# Reading the interface of a minibinder for PtsN

The surface this binder covers on PtsN, the PTS IIA-like nitrogen-regulatory protein of Gammaproteobacteria, is made of strands, the helices beside them and several loops. It mixes nonpolar side chains with polar and charged ones. The 72-residue minibinder meets it with two helices joined by a loop.

Target sequence: MHAFSKILTPARTVCHVPGSSKKRLFETIARIIADDQPQMPYDEVLDNLVAREKLGSTGLGQGIAIPHCRAEHCTAPLGTLISLAQPIPFDAPDERDVDLLFVLLVPPEAHQQHLDILAEIARRLSEAAYCERLRAATDDRGLFDAAVGDTG

Starting binder: NNNDDDDDDDDDDDFRRYVRALFRMFRAFIRILYDLYGDEELNDEDVEEVIPELEREFREQVIEFARERRRR

Predicted starting complex, target first:
Amino acid sequence: MHAFSKILTPARTVCHVPGSSKKRLFETIARIIADDQPQMPYDEVLDNLVAREKLGSTGLGQGIAIPHCRAEHCTAPLGTLISLAQPIPFDAPDERDVDLLFVLLVPPEAHQQHLDILAEIARRLSEAAYCERLRAATDDRGLFDAAVGDTG
Amino acid sequence: NNNDDDDDDDDDDDFRRYVRALFRMFRAFIRILYDLYGDEELNDEDVEEVIPELEREFREQVIEFARERRRR
Repeated sequence: MHAFSKILTPARTVCHVPGSSKKRLFETIARIIADDQPQMPYDEVLDNLVAREKLGSTGLGQGIAIPHCRAEHCTAPLGTLISLAQPIPFDAPDERDVDLLFVLLVPPEAHQQHLDILAEIARRLSEAAYCERLRAATDDRGLFDAAVGDTG
Repeated sequence: NNNDDDDDDDDDDDFRRYVRALFRMFRAFIRILYDLYGDEELNDEDVEEVIPELEREFREQVIEFARERRRR
């Protein structure tokens, strides 16, 4: 029952990222993923995330966004958790600036078994108390521990 | 005075904002579901199992929130 522990790693959990624009944020996200996943080229990750965001904001509301896409070289669902040092405009539906992002990449031929991971993400990110615990973290380790710890 | 006691509109506005935020999140997760799996031609059984469970979870959160407000 630890969906977040299955798809997050410490290397893909970064606290207090200084984000000044959506573009620079996606560049940072793509770098984090490509450095952690040698089979996933930086340019492909960046281009896929930008292409999806151009179709419409991936902001959820409540200061949260879930950038997401299929990725050709992705072999299993892959989560990346980011908190921002400053909230940024993200064209979210409630017009609230975003300070918390959960980036979800999946293989191009995803299996139905990945649907329970999405349901768990929805459950956790809809819980305001959980999101406030994530926001309270002050470093990468604390953010990772809050995301996967005690979520039993 | 008594008019202030009868003015629960601020609580109703908070409740409506909370419910609206939950349904917005629900719709966003449905969109994510179709973004990631939609062109794979989700069969009716997969959709009929996942979407109703998500809806039920969000509905239960709304109902529990309303019950807590009524007890006051």

All structures and outcomes here come from computational prediction of the interface, and none is measured. Each candidate is made from the best design so far, the incumbent, and compared with it. Mutations are always in the binder, and they carry forward only when a candidate becomes the incumbent.

## 1. L36A

What happens when Leu36, in helix 1, is shortened to alanine?

Prediction: The candidate comes out behind. Leu36 rests against target His68, Cys69, Leu104 and Val106, and its backbone hydrogen-bonds to target Arg70. With alanine, the binder cannot be placed reliably. A methyl group is probably too small to cover these strand residues.

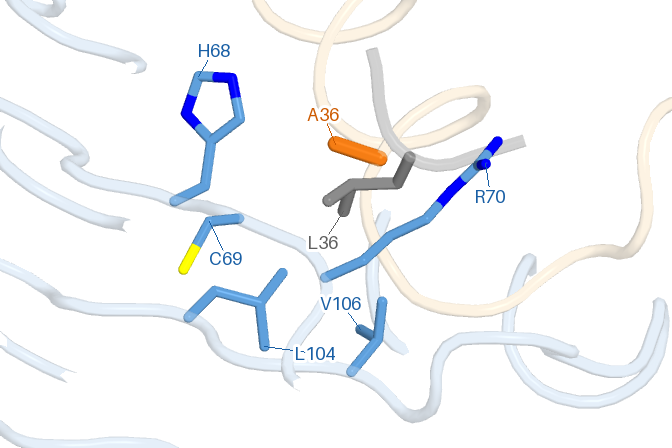
L36A laid onto the earlier pose, with the old side chain gray, the new one orange, and target His68, Cys69, Arg70, Leu104 and Val106 blue. Dashes in these pictures mark polar contacts in a single prediction; the text counts only contacts that most of the models share.

## 2. I32S

How does serine fare in place of Ile32, one turn earlier?

Prediction: I32S is predicted to impair binding. Isoleucine lies against target Ile66, His68 and Leu118, whereas the serine candidate has no dependable binding position. A small polar side chain likely leaves this largely nonpolar patch poorly covered.

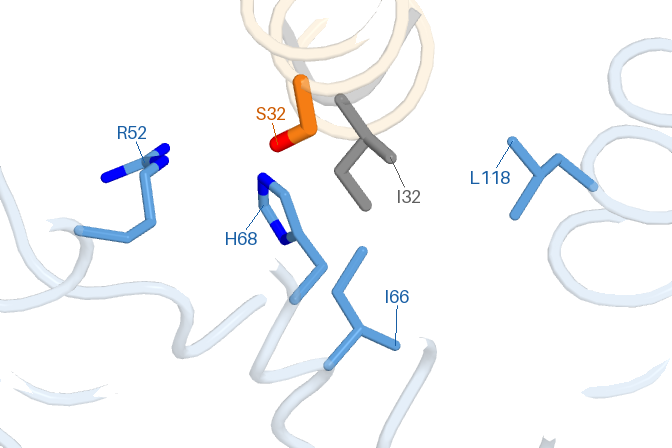
I32S near target Arg52, Ile66, His68 and Leu118.

## 3. R24D, Y37F and D46Q

What follows from combining R24D and Y37F in helix 1 with D46Q in helix 2?

Prediction: The set is predicted to be harmless, and the incumbent stays. Asp24 gives up arginine's contacts with target Pro93 and Asp94. Phe37 meets target Ala110, His114 and Leu115 just as tyrosine does, so those contacts seem to need only the ring. Gln46 leaves target Gln112 and grazes Leu115, while binder Met25 gains target Leu125. Gains and losses could be cancelling.

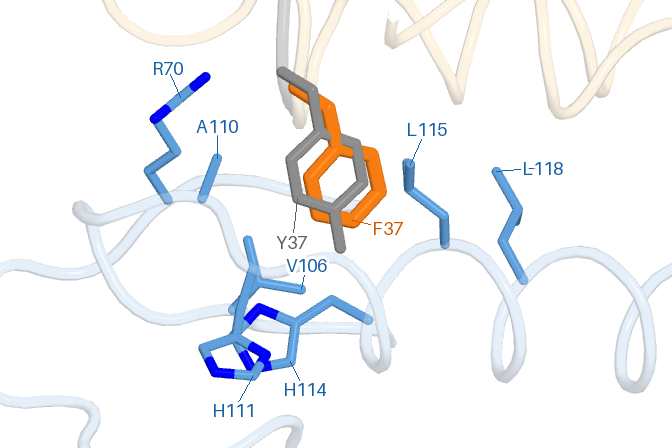
Y37F among target residues including Ala110, His114 and Leu115.

## 4. L36N

What does asparagine do in place of Leu36?

Prediction: This candidate is inferior by the score, and its placement is uncertain. Asparagine branches as leucine does but ends in a polar amide. Against target Leu104 and Val106, that amide would presumably shed water without finding hydrogen-bond partners.

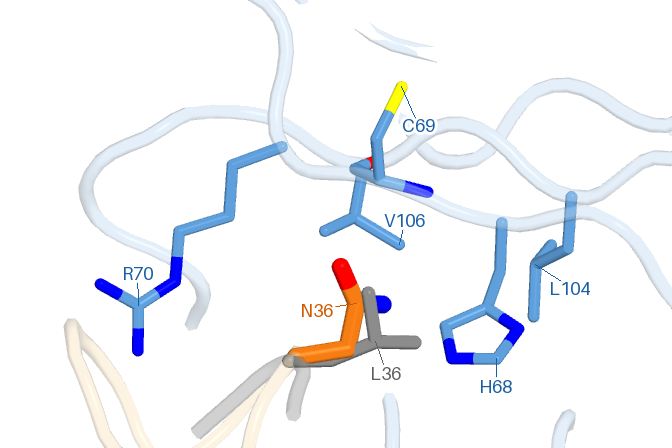
L36N laid onto the earlier pose, beside target His68, Cys69, Arg70, Leu104 and Val106.

## 5. L36V

How does valine compare with Leu36?

Prediction: L36V is predicted to be harmful, again without a trustworthy pose. Valine is nonpolar but shorter, and it branches next to the backbone, which helices accommodate less well. Reaching target Leu104 and Val106 appears to take more than hydrophobicity.

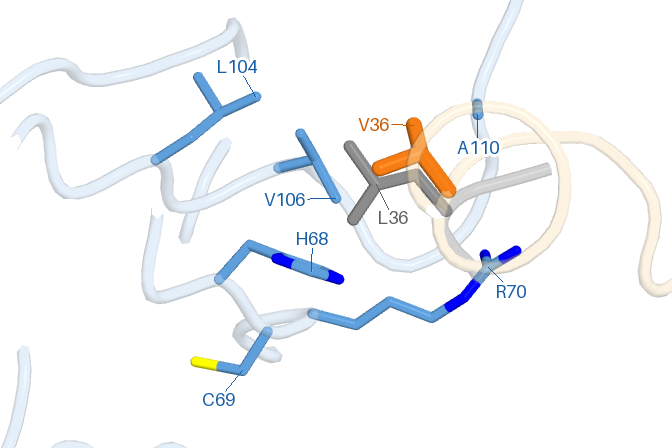
L36V with target His68, Cys69, Arg70, Leu104, Val106 and Ala110.

## 6. L33M

What is the effect of replacing Leu33, in helix 1, with methionine?

Prediction: The two designs come out level, so leucine stays. Leu33 touches target Leu118, while Met33 touches target Leu115 instead. Trading one nonpolar contact for another plausibly explains the tie.

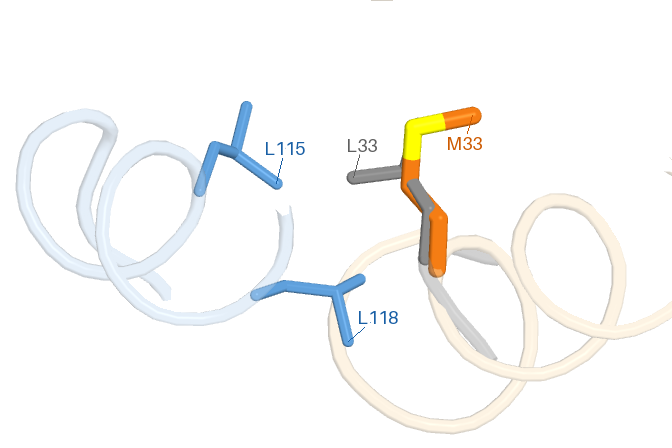
L33M beside target Leu115 and Leu118.

## 7. E57I

What happens when Glu57, in helix 2, becomes isoleucine?

Prediction: E57I is predicted to improve binding, and the candidate becomes the incumbent. Glutamate has no consistent partner, but isoleucine settles against target Ala119, Ala122 and Arg123. Small alanines leave room on a helix face for a bulky nonpolar side chain, and arginine offers a hydrocarbon stem. This apparently outweighs the loss of binder Leu54's contact with target Ala119.

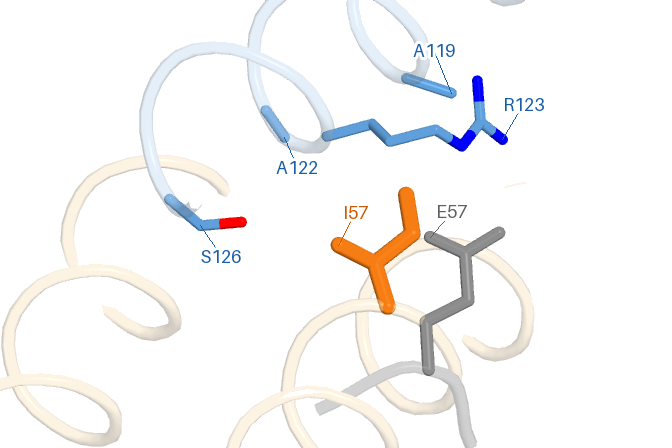
E57I with target Ala119, Ala122, Arg123 and Ser126.

## 8. Q61R

How does arginine fare in place of Gln61, further along helix 2?

Prediction: The candidate comes out ahead and takes over as incumbent. Glutamine simply leans on target Ser126. Arginine keeps that contact, adds target Glu127, and hydrogen-bonds to Ser126 and the backbone of target Arg123. Its reach and hydrogen-bond donors seem well suited to the end of this target helix, and the nearby glutamate may favor its positive charge.

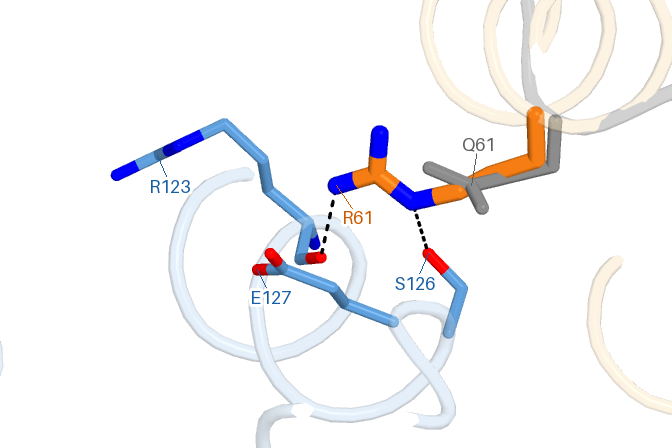
Q61R with target Arg123, Ser126 and Glu127.

## 9. I32H

What does histidine do in place of Ile32?

Prediction: I32H falls far behind. The model no longer settles on a binding position, so new contacts cannot be read. A flat, polar ring probably fits poorly where isoleucine meets target Ile66, His68 and Leu118. Together with serine, it suggests that this position needs nonpolar bulk.

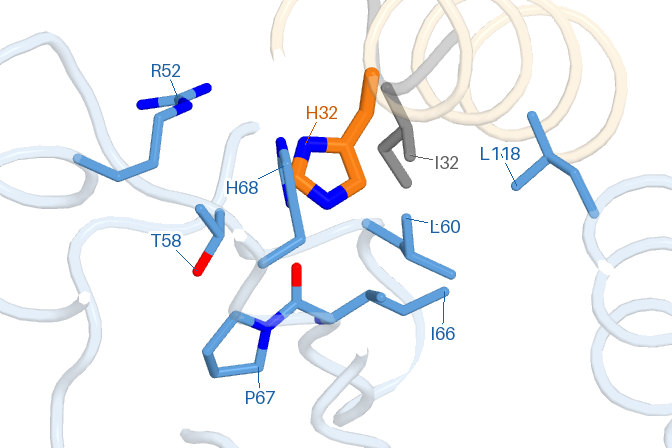
I32H laid onto the earlier pose, among target residues including Ile66, His68 and Leu118.

## 10. A28R

What follows when Ala28, in helix 1, grows into arginine?

Prediction: The score hardly moves, and alanine is retained. Arginine keeps alanine's contact with target Leu60, reaches target Pro93, and hydrogen-bonds to the backbone of target Ser57 and Gly59. The contacts do not explain why these additions bring no gain.

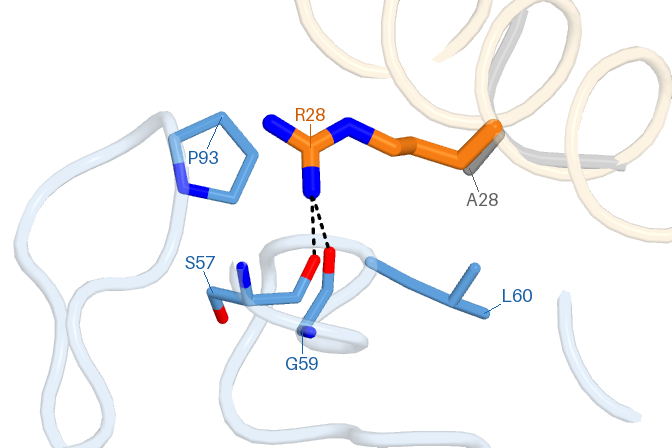
A28R with target Ser57, Gly59, Leu60 and Pro93.

## 11. F65R

How does the design respond to arginine in place of Phe65, in helix 2?

Prediction: F65R is predicted to be harmless but is not adopted. Neither side chain makes lasting contact with PtsN, which is likely why such a large chemical change goes unnoticed at the interface.

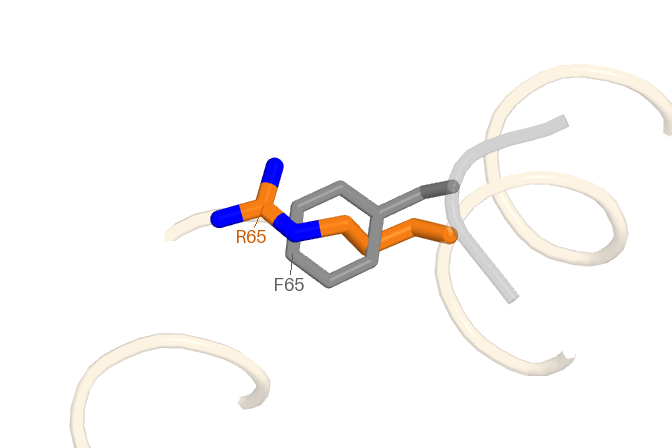
F65R, with no target residue close enough to be drawn.

## 12. L33N

What happens when Leu33 becomes asparagine?

Prediction: This candidate is far inferior by the score and cannot be positioned with confidence. Leucine here meets target Leu118, and methionine does as well against target Leu115. The requirement therefore seems to be nonpolar character, with some freedom of shape.

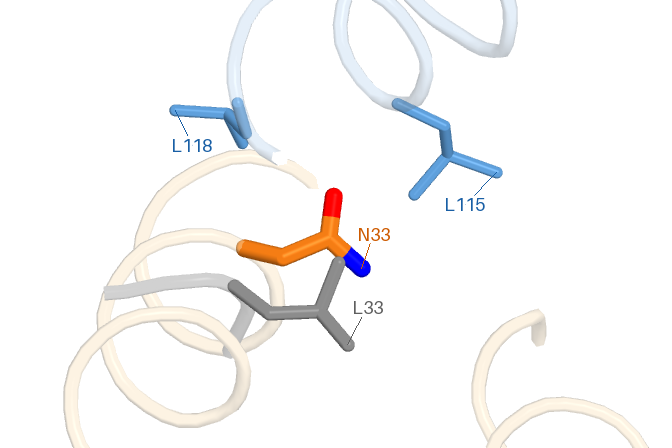
L33N beside target Leu115 and Leu118.

## 13. D35N

What is the effect of exchanging Asp35, in helix 1, for asparagine?

Prediction: D35N is predicted to impair binding. Aspartate forms a salt bridge with target Arg52 and a hydrogen bond with target His68. Asparagine keeps the hydrogen bond but loses the salt bridge and the snug contact with both residues, and binder Ala28 comes away from target Leu60. Since the two side chains are nearly the same size, the missing charge is the likeliest cause.

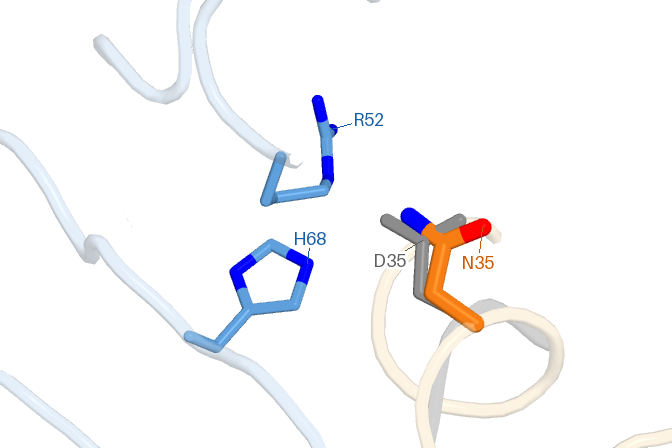
D35N with target Arg52 and His68.

## 14. L36M

How does methionine compare with Leu36?

Prediction: Methionine comes out behind. It preserves the backbone hydrogen bond to target Arg70 and the contacts with target Leu104 and Val106, but trades target His68 and Cys69 for His114. Unlike alanine, asparagine and valine, it yields a defined pose. Nonpolar reach may be enough to seat the binder, with leucine's branched tip giving the better fit.

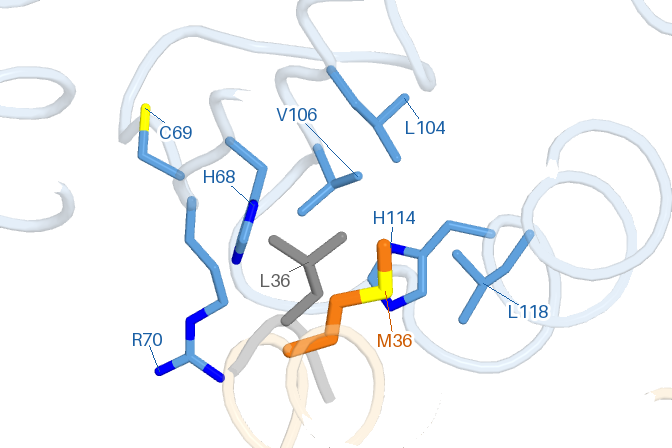
L36M among target residues including His68, Cys69, Leu104, Val106 and His114.

## 15. R61S

What does serine do in place of Arg61?

Prediction: R61S is predicted to be very harmful. Serine only brushes target Arg123, losing arginine's hydrogen bonds and its contacts with target Ser126 and Glu127. Elsewhere, binder Arg24 loses target Asp94, binder Phe58 loses target Ser126, and binder Met25 moves from target Gln62 to Leu60. These wider changes suggest that a long side chain at position 61 helps hold the whole binder in place.

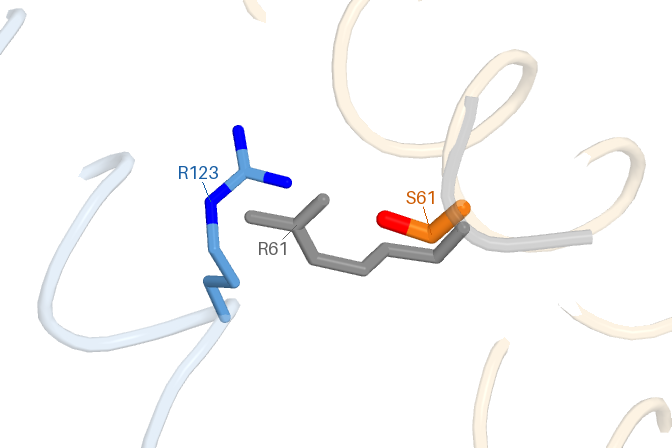
R61S near target Arg123, with the old binder laid onto the new pose.

## 16. E41N, D46Q and R69L

What follows from combining E41N in the loop with D46Q and R69L in helix 2?

Prediction: The candidate is superior by the score, and all three mutations enter the incumbent. Glu41 only skims target Arg70, Pro108 and Glu109. Asn41 hydrogen-bonds to the Pro108 backbone and lies against target Glu109 and Ala110, while binder Leu42 gains target Ala110 and His111. Gln46 touches target Gln112 as aspartate does, and binder position 69 has no regular partner before or after.

Removing a negative charge near target Glu109 may let the loop approach, but no candidate isolates any of these mutations, so the credit belongs to the set.

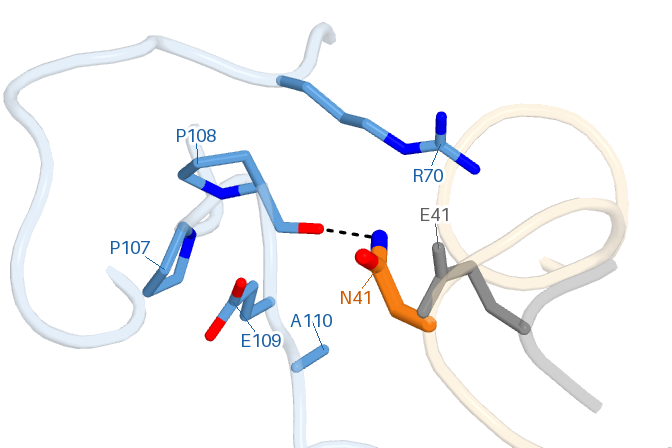
E41N with target Arg70, Pro107, Pro108, Glu109 and Ala110.

## 17. E40T

How does threonine fare in place of Glu40, in the loop?

Prediction: E40T is predicted to be helpful and joins the incumbent. Glutamate makes only glancing contact with target Arg70, despite their opposite charges, whereas threonine nestles against target Arg70 and Ala110. Binder Asn41 shifts its hydrogen bond from the backbone of target Pro108 to that of Ala110, and binder Gln46 gains a backbone hydrogen bond with target Gln112. The compact side chain seems to let the loop seat more closely.

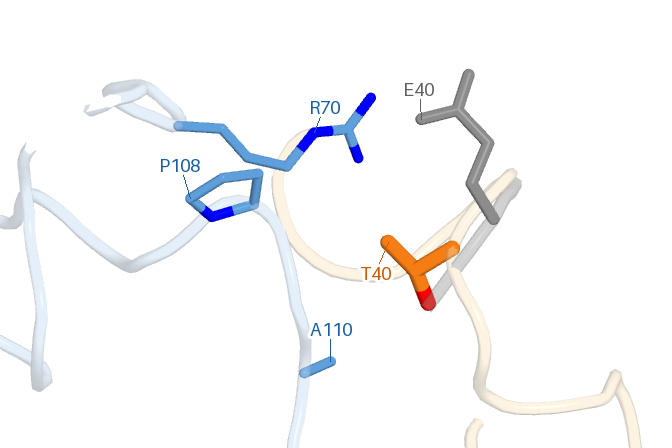
E40T with target Arg70, Pro108 and Ala110.

## 18. A28G

What happens when Ala28 is reduced to glycine?

Prediction: The candidate ties with the incumbent, which stays. In this design alanine makes just a faint contact with target Leu60, as does glycine. Binder Met25 shifts from target Gln62 to Leu60, and binder Gly38 loses a backbone hydrogen bond to target Arg70. With arginine also neutral, side-chain size at position 28 appears to matter little.

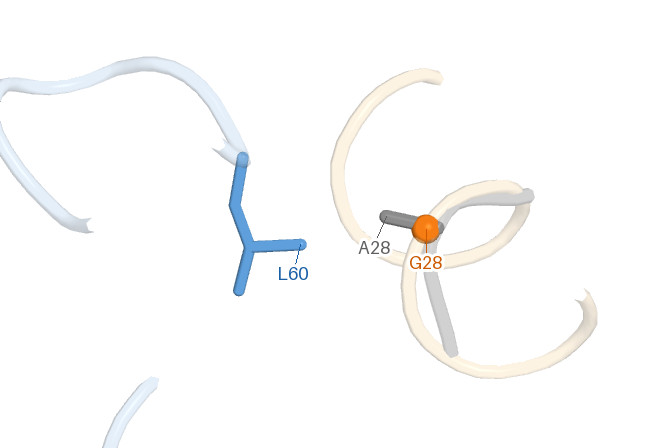
A28G beside target Leu60.

## 19. R24N

What is the effect of replacing Arg24 with asparagine?

Prediction: R24N is predicted to leave binding about the same and is not carried forward. Asparagine keeps the contact with target Pro93 but loses target Asp94. That contact probably contributes little, despite the opposite charges of arginine and aspartate.

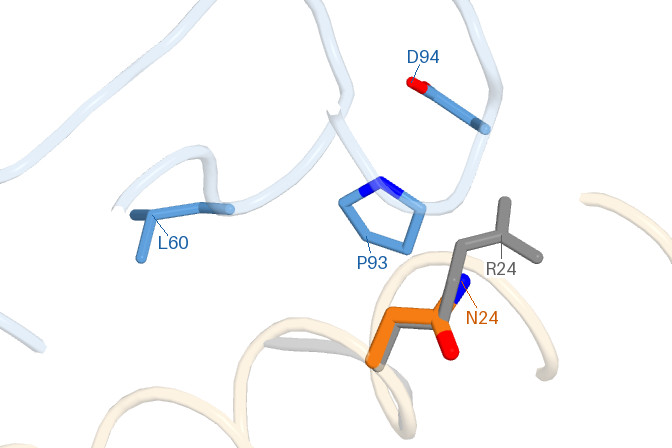
R24N with target Leu60, Pro93 and Asp94.

## The final design

The best design overall is candidate 17, carrying E40T, E41N, D46Q, E57I, Q61R and R69L. It comes out far ahead of the starting binder in the prediction, and its interface is modelled with confidence.

Final binder: NNNDDDDDDDDDDDFRRYVRALFRMFRAFIRILYDLYGDTNLNDEQVEEVIPELERIFRERVIEFARELRRR

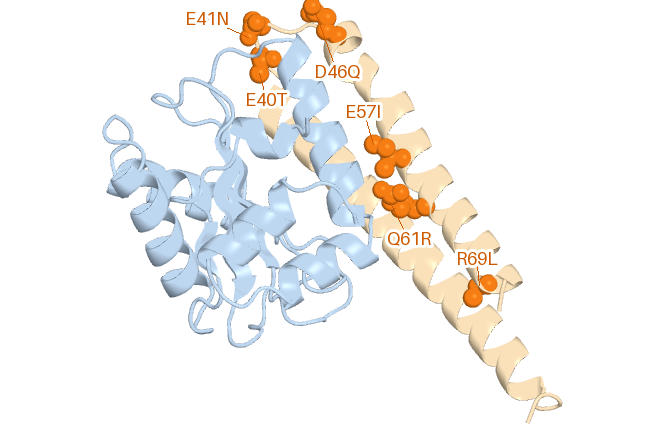
The final complex, with the target pale blue, the binder pale orange, and side chains that differ from the start as orange spheres.

## What PtsN wants from a binder

The predictions favor a nonpolar core on helix 1. Binder Ile32 covers target Ile66, His68 and Leu118, and binder Leu36 covers the strands at target Leu104 and Val106, outperforming every replacement tried. Position 33 accepts leucine or methionine. Binder Phe29 and Tyr37 also make broad contacts, though Phe29 is untested and Tyr37 is varied only in combination. Beside this core, the predictions favor a negative charge at position 35, facing target Arg52.

On helix 2, they favor isoleucine at 57, over target Ala119 and Ala122, and arginine at 61, hydrogen-bonding to target Ser126 and the Arg123 backbone. In the loop, compact, uncharged residues near target Ala110 do well, with direct support for Thr40 and only shared support for Asn41. Binder positions 24, 28 and 65 tolerate the changes tried.

The predictions argue against polar side chains at 32, 33 and 36, shortening Leu36, neutralizing Asp35, and cutting Arg61 back to serine.